# Substitutions in a minibinder against a universal stress protein

The target was a universal stress protein from Desulfuromonadales.

Target sequence: MNARILIPVDDSETTEKAISGFLGNRTRFPDRITLLHVLEDKLSYRAIPEPQLASIRERAREAGYKFLEKFAERFREAGFNPELRLEEGDPIAVIKKIDAEEEIFLLVMARHEGGGEVSDILFGSITNAAMHKVNCPMLLF

Starting binder sequence: MSLADRAAAYARRHGIDKKRYIFEIPGGVIAVSNEEDMERVLRYVPFTEEEKRKILEFQRRNQ

This is the structural model for those sequences.
């Protein structure tokens, strides 16, 4: 059974909410976990000559893997052996490509608590876009 | 109003047509786009009998 659980991670409060919710339910899920971090293109990169840009991108990749490793240690302490995946580009396009190539059983993301109005469930921009555009099952904390 | 009910209302309000089946777990919801995926989730995720009952009730209420 190839049941991939994909958990996108970044430096946000919603990432922490998703991870805490997932680990609180750990006995329900297979241990095939992929932690995904997406390095987004920056508009400022257009002003940088190619040799310098290549160096900046290499350092960004190194920092991205160190970032992923911090989350990986937390998952290992909980008894998982996560796969670490660093991609570049648009997060939704990356997720859709992974789903098309490798079939995602469960995409784990988080909701943002609303401001107390009737429609108080608020998804962050990436989560909302995934709800619209990605076909795989989603788990939302 | 349950978290699943609120998530379903959010999806309807924002035109999210792909996630038609929504059901609750502790602290969160699982949203799926079709019956095949719903059945796969119910098969592979070990829900308690009470959770299964609530999932079925939600499905009947929101069909």
């Amino acid at each position: 059974m190839n049941a991939r659980i994909l958990i996108p991670v970044d430096d946000s409060e919603t990432t922490e909410k998703a991870i805490s919710g997932f680990l609180g339910n750990r006995t329900r899920f297979p241990d095939r976990i992929t932690l995904l971090h997406v390095l987004e293109d920056k508009l400022s990169y257009r002003a940088i000559p190619e040799p310098q840009l290549a160096s900046i991108r290499e350092r960004a990749r190194e920092a991205g893997y160190k970032f992923l490793e911090k989350f990986a240690e937390r998952f290992r302490e909980a008894g998982f052996n996560p796969e670490l995946r660093l991609e570049e580009g648009d997060p939704i396009a990356v997720i859709k490509k992974i789903d098309a190539e490798e079939e995602i059983f469960l995409l784990v993301m988080a909701r943002h608590e609303g401001g107390g109005e009737v429609s108080d469930i608020l998804f962050g921009s990436i989560t909302n876009a995934a709800m619209h555009k990605v076909n795989c099952p989603m788990l939302l904390f | 109003m349950s978290l699943a009910d609120r998530a379903a209302a959010y999806a309807r309000r924002h035109g999210i047509d792909k996630k038609r089946y929504i059901f609750e777990i502790p602290g969160g919801v699982i949203a799926v786009s079709n019956e095949e995926d719903m059945e796969r989730v119910l098969r592979y995720v070990p829900f308690t009998e009470e959770e299964k009952r609530k999932i079925l009730e939600f499905q009947r209420r929101n069909q």

All structures were modeled, and the effects on binding are predictions that no experiment has tested.

Design 1. The starting binder, the first working design, received V29S+V32D+F47L. In its second strand, V29 paired backbones with target L140 and V32 lay against target P137, while loop residue F47 grazed target R28. The calculation strongly disfavored the result and found no reliable placement for it. Polar side chains may have undermined the strand's hydrophobic contacts, although no substitution was tested alone.

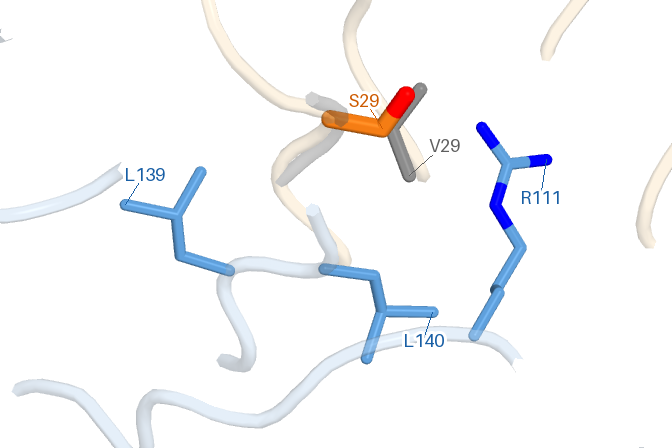
V29S is shown near target R111, L139 and L140, with the old side chain gray, the new one orange and target residues blue. In every panel, a dashed line is a polar contact in that particular model; only those that persist from model to model count as bonds in the text.

Design 2. R13H+I16H+G28N altered a first-helix arginine with no regular partner, a loop isoleucine against target M131 and H132, and a second-strand glycine brushing target L140 and F141. By the model, this binder was far less likely to bind than the working design. It could not be positioned with confidence, leaving no contacts to explain why.

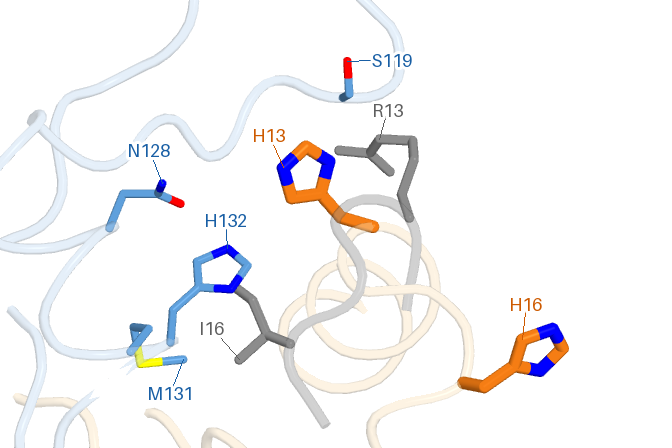
I16H and R13H are laid onto the earlier design's pose, with target S119, N128, M131 and H132.

Design 3. In L3R+I16L+G28A, the same isoleucine and glycine changed along with first-helix L3, which touched target R111 and I121. The combination was disfavored. Binder A28 reached target F141, but R3 and L16 had no lasting contacts, and binder R6 and Y10 lost target I121. An arginine near target R111 may have loosened the helix through charge repulsion.

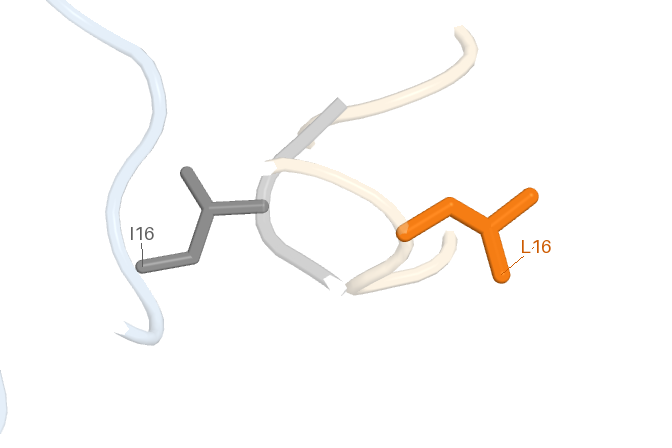
I16L is shown with the old binder laid onto the new pose and no target residue near enough to draw.

Design 4. G27V+V41Y+Y44F replaced a loop glycine that skimmed target R111, L140 and F141, and two second-helix residues: V41 on target F105 and P137, and Y44 on target M1 and F105. Predicted binding became much less likely. Binder V27 met target N25, L139 and F141, Y41 traded target P137 for L106, and F44 kept its partners. However, binder I25, P26 and V29 each lost an interaction, suggesting that bulk at position 27 displaced its neighbors.

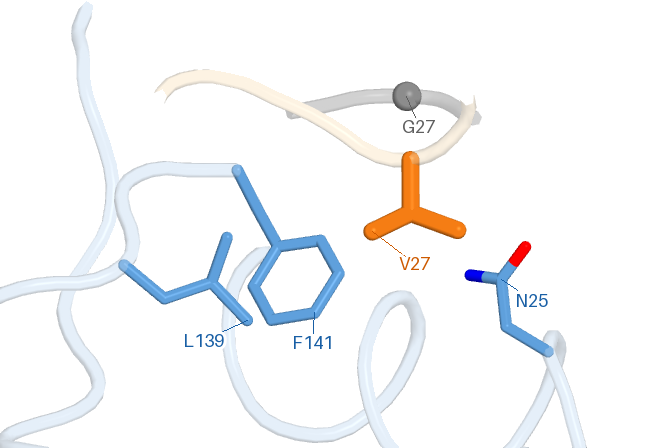
G27V is shown with target N25, L139 and F141.

Design 5. K18E+G27W+V29F enlarged binder G27 and V29, both near target L140, and reversed the charge of loop residue K18, which touched target H132 and K133 and hydrogen-bonded to target N135. The calculation disfavored this heavily. Binder W27 spread across target N25, R28, F29, L139 and F141, and binder F29 kept the strand pairing, but E18 disengaged and the binder shifted. The large rings may have fitted only at the expense of first-helix contacts with target I121.

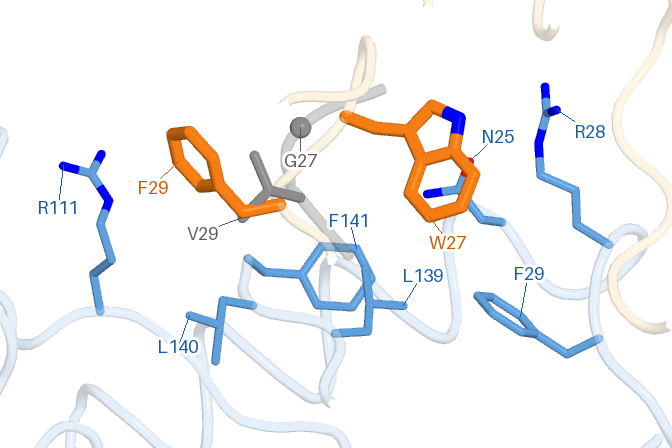
G27W and V29F appear among target N25, R28, F29, R111, L139, L140 and F141.

Design 6. Before R6F+I16L+Y44I, first-helix R6 rested on target I121, I16 on target M131 and H132, and Y44 on target M1 and F105. The model rated the variant less likely to bind. Binder L16 retained its partners, but F6 moved to target V118, I44 lost target M1, and L3 left target I121. Poorer packing by both helices was a plausible cause.

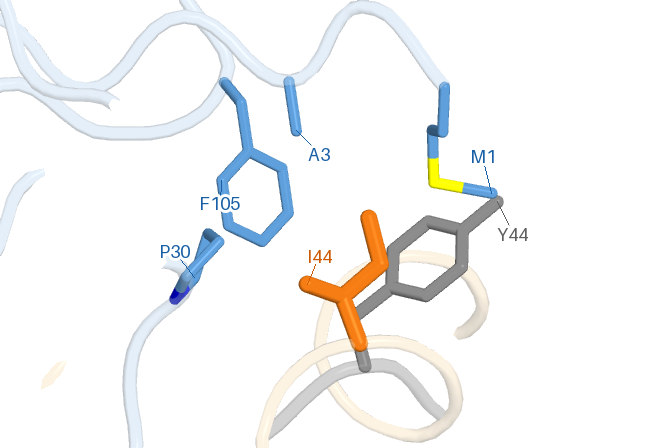
Y44I is shown with target M1, A3, P30 and F105.

Design 7. Y10D+D37I+Y44V removed a first-helix tyrosine that lay on target I121 and F123 and hydrogen-bonded to target N128. In the second helix, D37 touched target P137, and Y44 target M1 and F105. This set was disfavored by the calculation. Binder I37 and V44 kept those partners, whereas D10 lost target F123 and N128 and sat against target D120 and I121. Aspartate probably suited this hydrophobic patch and its acidic neighbor poorly.

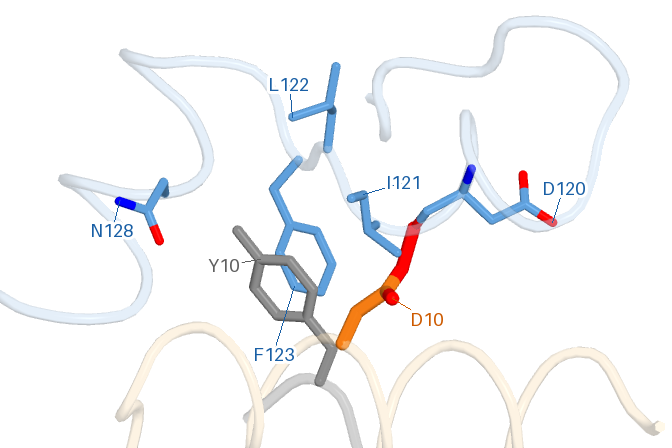
Y10D appears beside target D120, I121, L122, F123 and N128.

Design 8. Y10F+Y44K+F47E changed the tyrosines at target F123 and F105 again, together with the phenylalanine grazing target R28. Binding was less likely, by the model. Binder F10 lay on target L122 and F123 but lacked the hydroxyl to bond with target N128, and K44 kept only target F105. Binder E47 touched target R28 and hydrogen-bonded to target T27, which apparently did not compensate.

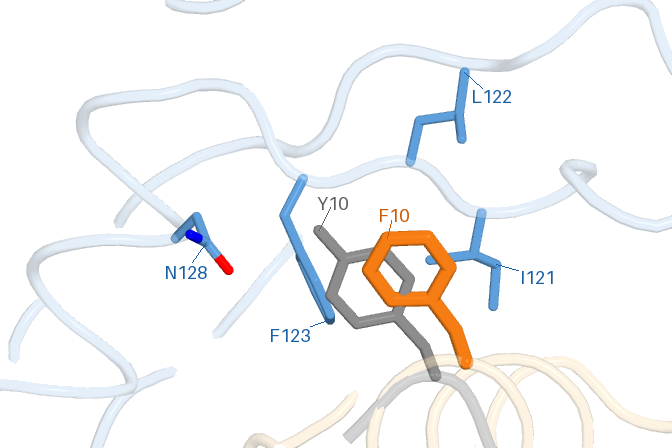
Y10F is shown with target I121, L122, F123 and N128.

Design 9. L3F+I16Q+K19S altered the residues on target R111 and I121 (L3) and target M131 and H132 (I16), plus a loop lysine that lay along target M131 and M138 and bonded to the target V134 backbone. The calculation disfavored it. Binder F3 added target L140 and F141, and Q16 hydrogen-bonded to target H132. Yet S19 held nothing, and binder K18 and S33 lost their bonds to target N135. Serine was perhaps too small to anchor the loop.

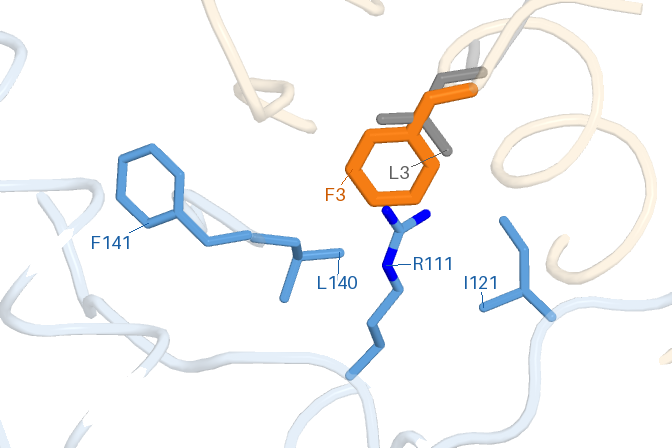
L3F is shown with target R111, I121, L140 and F141.

Design 10. K18Q+G28V+S33N replaced two loop residues hydrogen-bonded to target N135 and the glycine beside target F141. The resulting binder was predicted to be less likely to bind. Its N33 preserved the bond, Q18 kept only target H132, and V28 pressed on target L139 and F141. The binder shifted, and its K19 lost target V134 and M138. Either the shorter side chain at 18 or crowding at 28 could have been responsible.

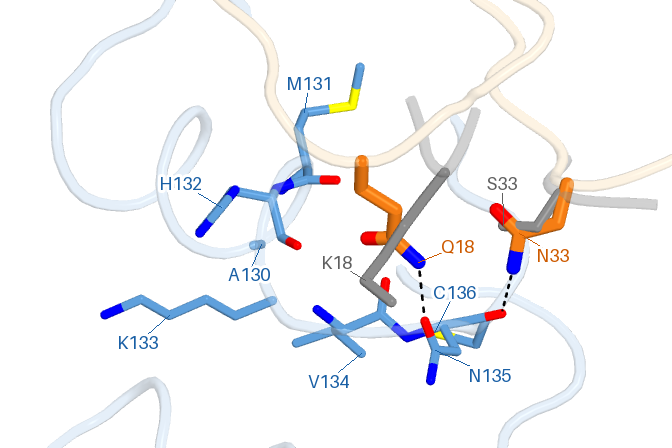
K18Q and S33N appear along target residues A130 through C136.

Design 11. H14I+K18E+V29S changed a first-helix histidine lightly touching target H132, the lysine on target H132, K133 and N135, and the valine on target L140. It was strongly disfavored. Binder I14 gained target F123 and M131, but E18 made no stable contact, possibly repelled by target K133. Binder S29 kept its backbone bond without the side-chain packing, suggesting that strand pairing alone was insufficient.

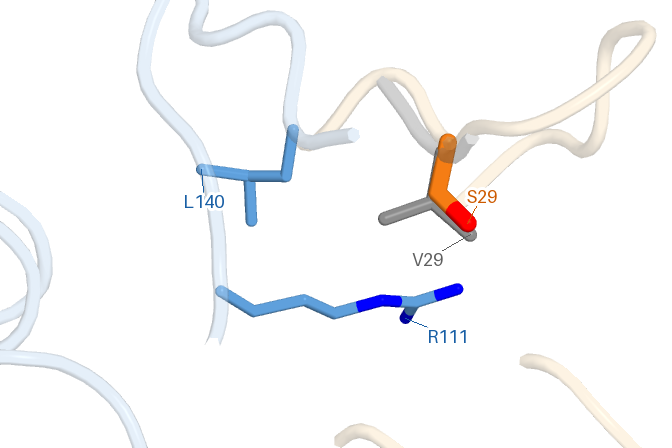
V29S is shown beside target R111 and L140.

Design 12. Still starting from the original binder, A11L+G28A enlarged a first-helix alanine with no regular contact and the glycine brushing target L140 and F141. The calculation favored the pair, which entered the working design. Binder A28 settled against target F141 and L11 grazed target M131. Binder Y10 also reached target M131, and R13 bonded to the target I121 backbone, although I25 and P26 lost contacts. The first helix may have been better seated. Because G28A also occurred in design 3, it did not ensure a gain.

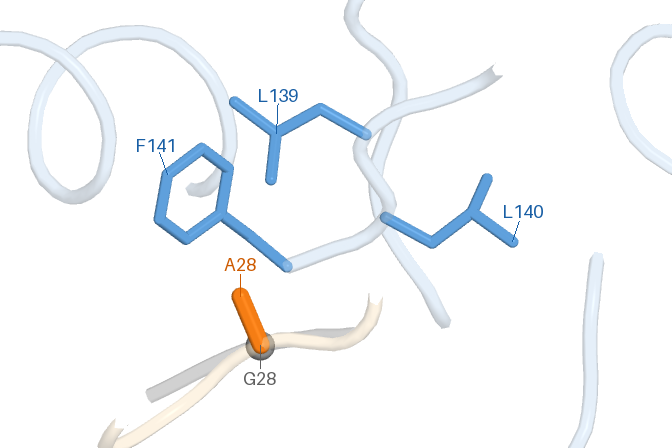
G28A is shown with target L139, L140 and F141.

Design 13. In K19L+D37K+P46K, the old lysine touched target M131 and M138 and the backbone of target V134 and C136, D37 lay on target P137, and loop residue P46 on target R28. More likely to bind by the model, this became the working design. Binder L19 kept target M131, K37 bonded to the target N135 backbone, and the backbone of K46 hydrogen-bonded to target R28. Leucine plausibly supplied packing that serine had not, while replacing proline freed a backbone amide for bonding. The individual contributions remained unresolved.

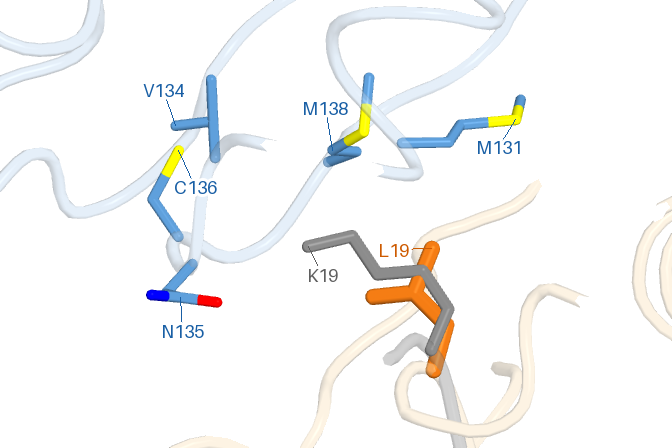
K19L appears with target M131, V134, N135, C136 and M138.

Design 14. K18W+V41M replaced the lysine now hydrogen-bonded to target H132, V134 and N135, and the valine on target F105. Relative to the working design, it was disfavored. Binder W18 stayed on target H132 and bonded to the target M131 backbone, while M41 moved to target L106 and P137. Losing the lysine's bonding network probably mattered, as may the departure of binder positions 40 and 41 from target F105.

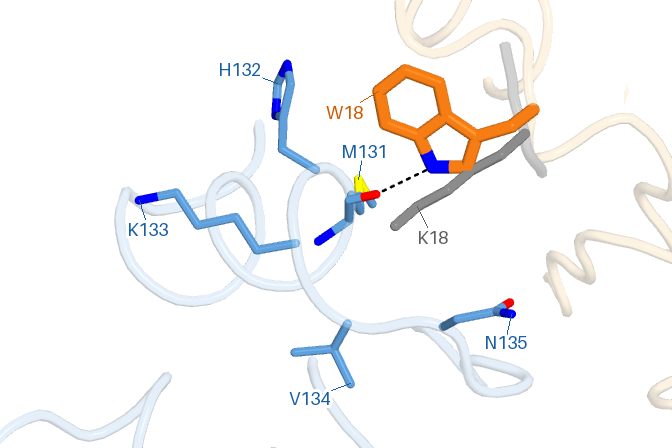
K18W is shown along target residues M131 through N135.

Design 15. R13N+V45D changed an arginine that now formed a salt bridge with target D120 and bonded to target I121, and a loop valine against target F29 and F105. The model made binding far less likely. Neither new residue held a contact, and binder K46 lost its backbone bonds to target R28. A carboxylate was probably unwelcome beside the aromatic rings, though the missing salt bridge could share the blame.

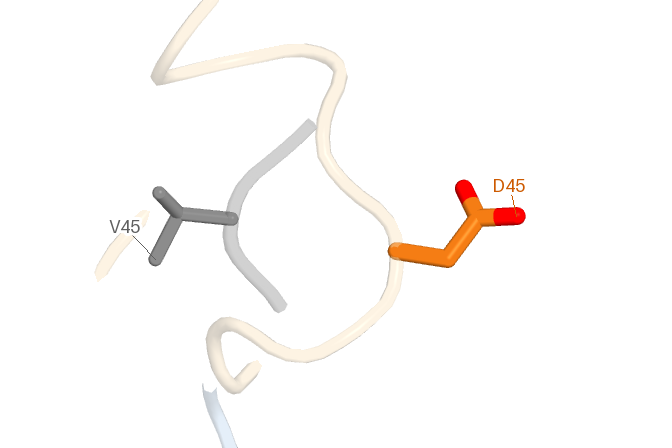
V45D is shown with the old binder laid onto the new pose and no target residue within drawing range.

Design 16. H14N+Y21V+F23A replaced a histidine whose backbone bonded to target H132 and two first-strand aromatic residues with no lasting target contact. The calculation favored this design, and all three substitutions were carried forward. Binder N14 kept the bond, while V21 and A23 remained off the interface. Binder I25 gained target N25, S33 regained target N135, and K37 exchanged its bond to N135 for a salt bridge with target E103. The benefit seemed indirect, since contacts at the substituted positions did not explain it.

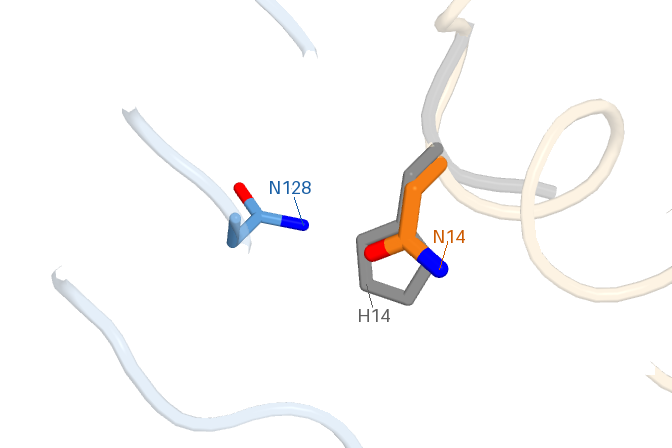
H14N is shown near target N128.

Design 17. V32L+Y44E altered the residues resting on target P137 and F105, respectively. By the model, binding was about as likely as before, and the working design was retained. Both new side chains kept their partners. Binder R40 gained target M1 and A3, perhaps offsetting interactions lost by binder R13, I30 and S33. An aromatic ring at position 44 appeared dispensable here.

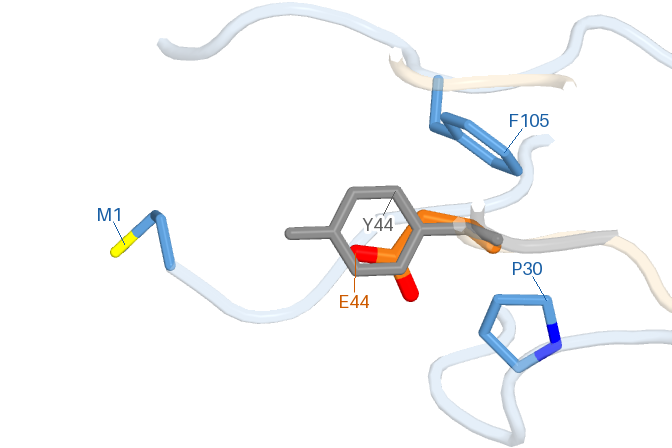
Y44E appears with target M1, P30 and F105.

Design 18. I16Y+V32E replaced the isoleucine on target M131 and H132 and the valine on target P137. The pair was disfavored by the calculation. Both positions kept their partners, and Y16 added a hydrogen bond to target N128, but binder N14 and K18 lost bonds to target H132 and Y10 left target M131. The tyrosine may have crowded its neighbors, or glutamate may have suited the nonpolar proline poorly.

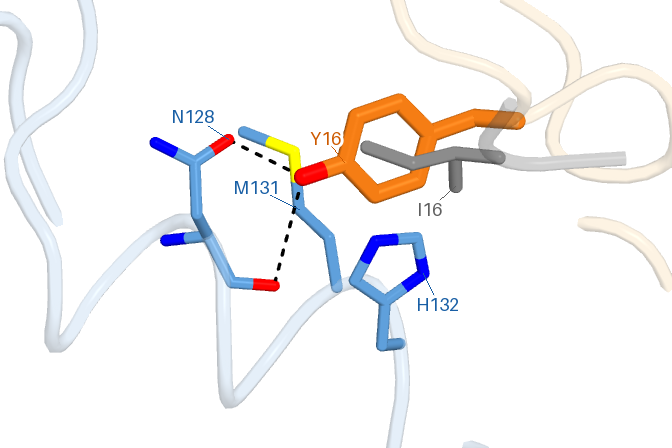
I16Y is shown with target N128, M131 and H132.

The best binder overall was design 16, carrying A11L+H14N+K19L+Y21V+F23A+G28A+D37K+P46K. Its interface was predicted with confidence, and by the model it was far more likely to bind than the starting binder.

Final binder sequence: MSLADRAAAYLRRNGIDKLRVIAEIPGAVIAVSNEEKMERVLRYVKFTEEEKRKILEFQRRNQ

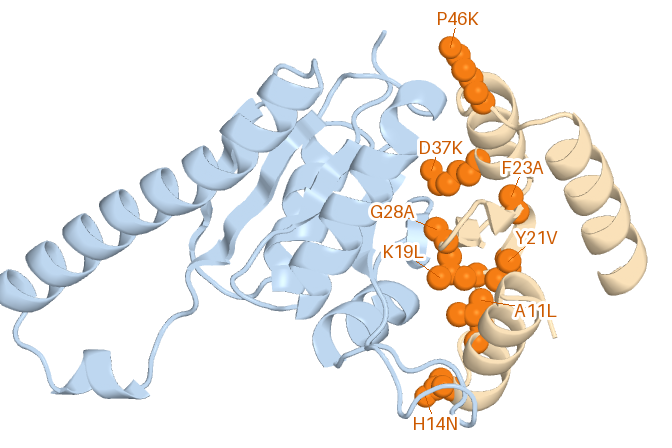
The final complex is shown with the target pale blue, the binder pale orange and the side chains that differ from the start as orange spheres.

The predictions favored a binder whose second strand paired with the target's, through the backbones of binder V29 and A31 against target L140 and M138. Modest nonpolar side chains suited this strand: alanine at 28 against target F141, valine at 29, isoleucine at 30 against target L139, and valine or leucine at 32 against target P137.

Around that strand, the favored designs covered hydrophobic patches and bonded to their polar edges. Binder L3, R6 and Y10 covered target I121, with the tyrosine also bonding to target N128 and R13 pairing with target D120. Aliphatic residues at binder 16 and 19 lay on target M131, and a long, flexible lysine at 18 reached target H132 and N135. Binder V41 and V45 provided nonpolar contact with target F105, basic residues at 37 and 40 complemented target E103, and the K46 backbone and acidic E51 held target R28.

The predictions disfavored designs with bulk at binder 27, anything larger than alanine at 28, serine or phenylalanine at 29, serine at 19, replacements of Y10, I16 or K18, or acids at 32 or 45. Because substitutions always came in groups, these preferences remained inferences. Added contacts often failed to help when neighboring residues lost theirs, so the predictions favored side chains that fitted the target while leaving the main anchors in place.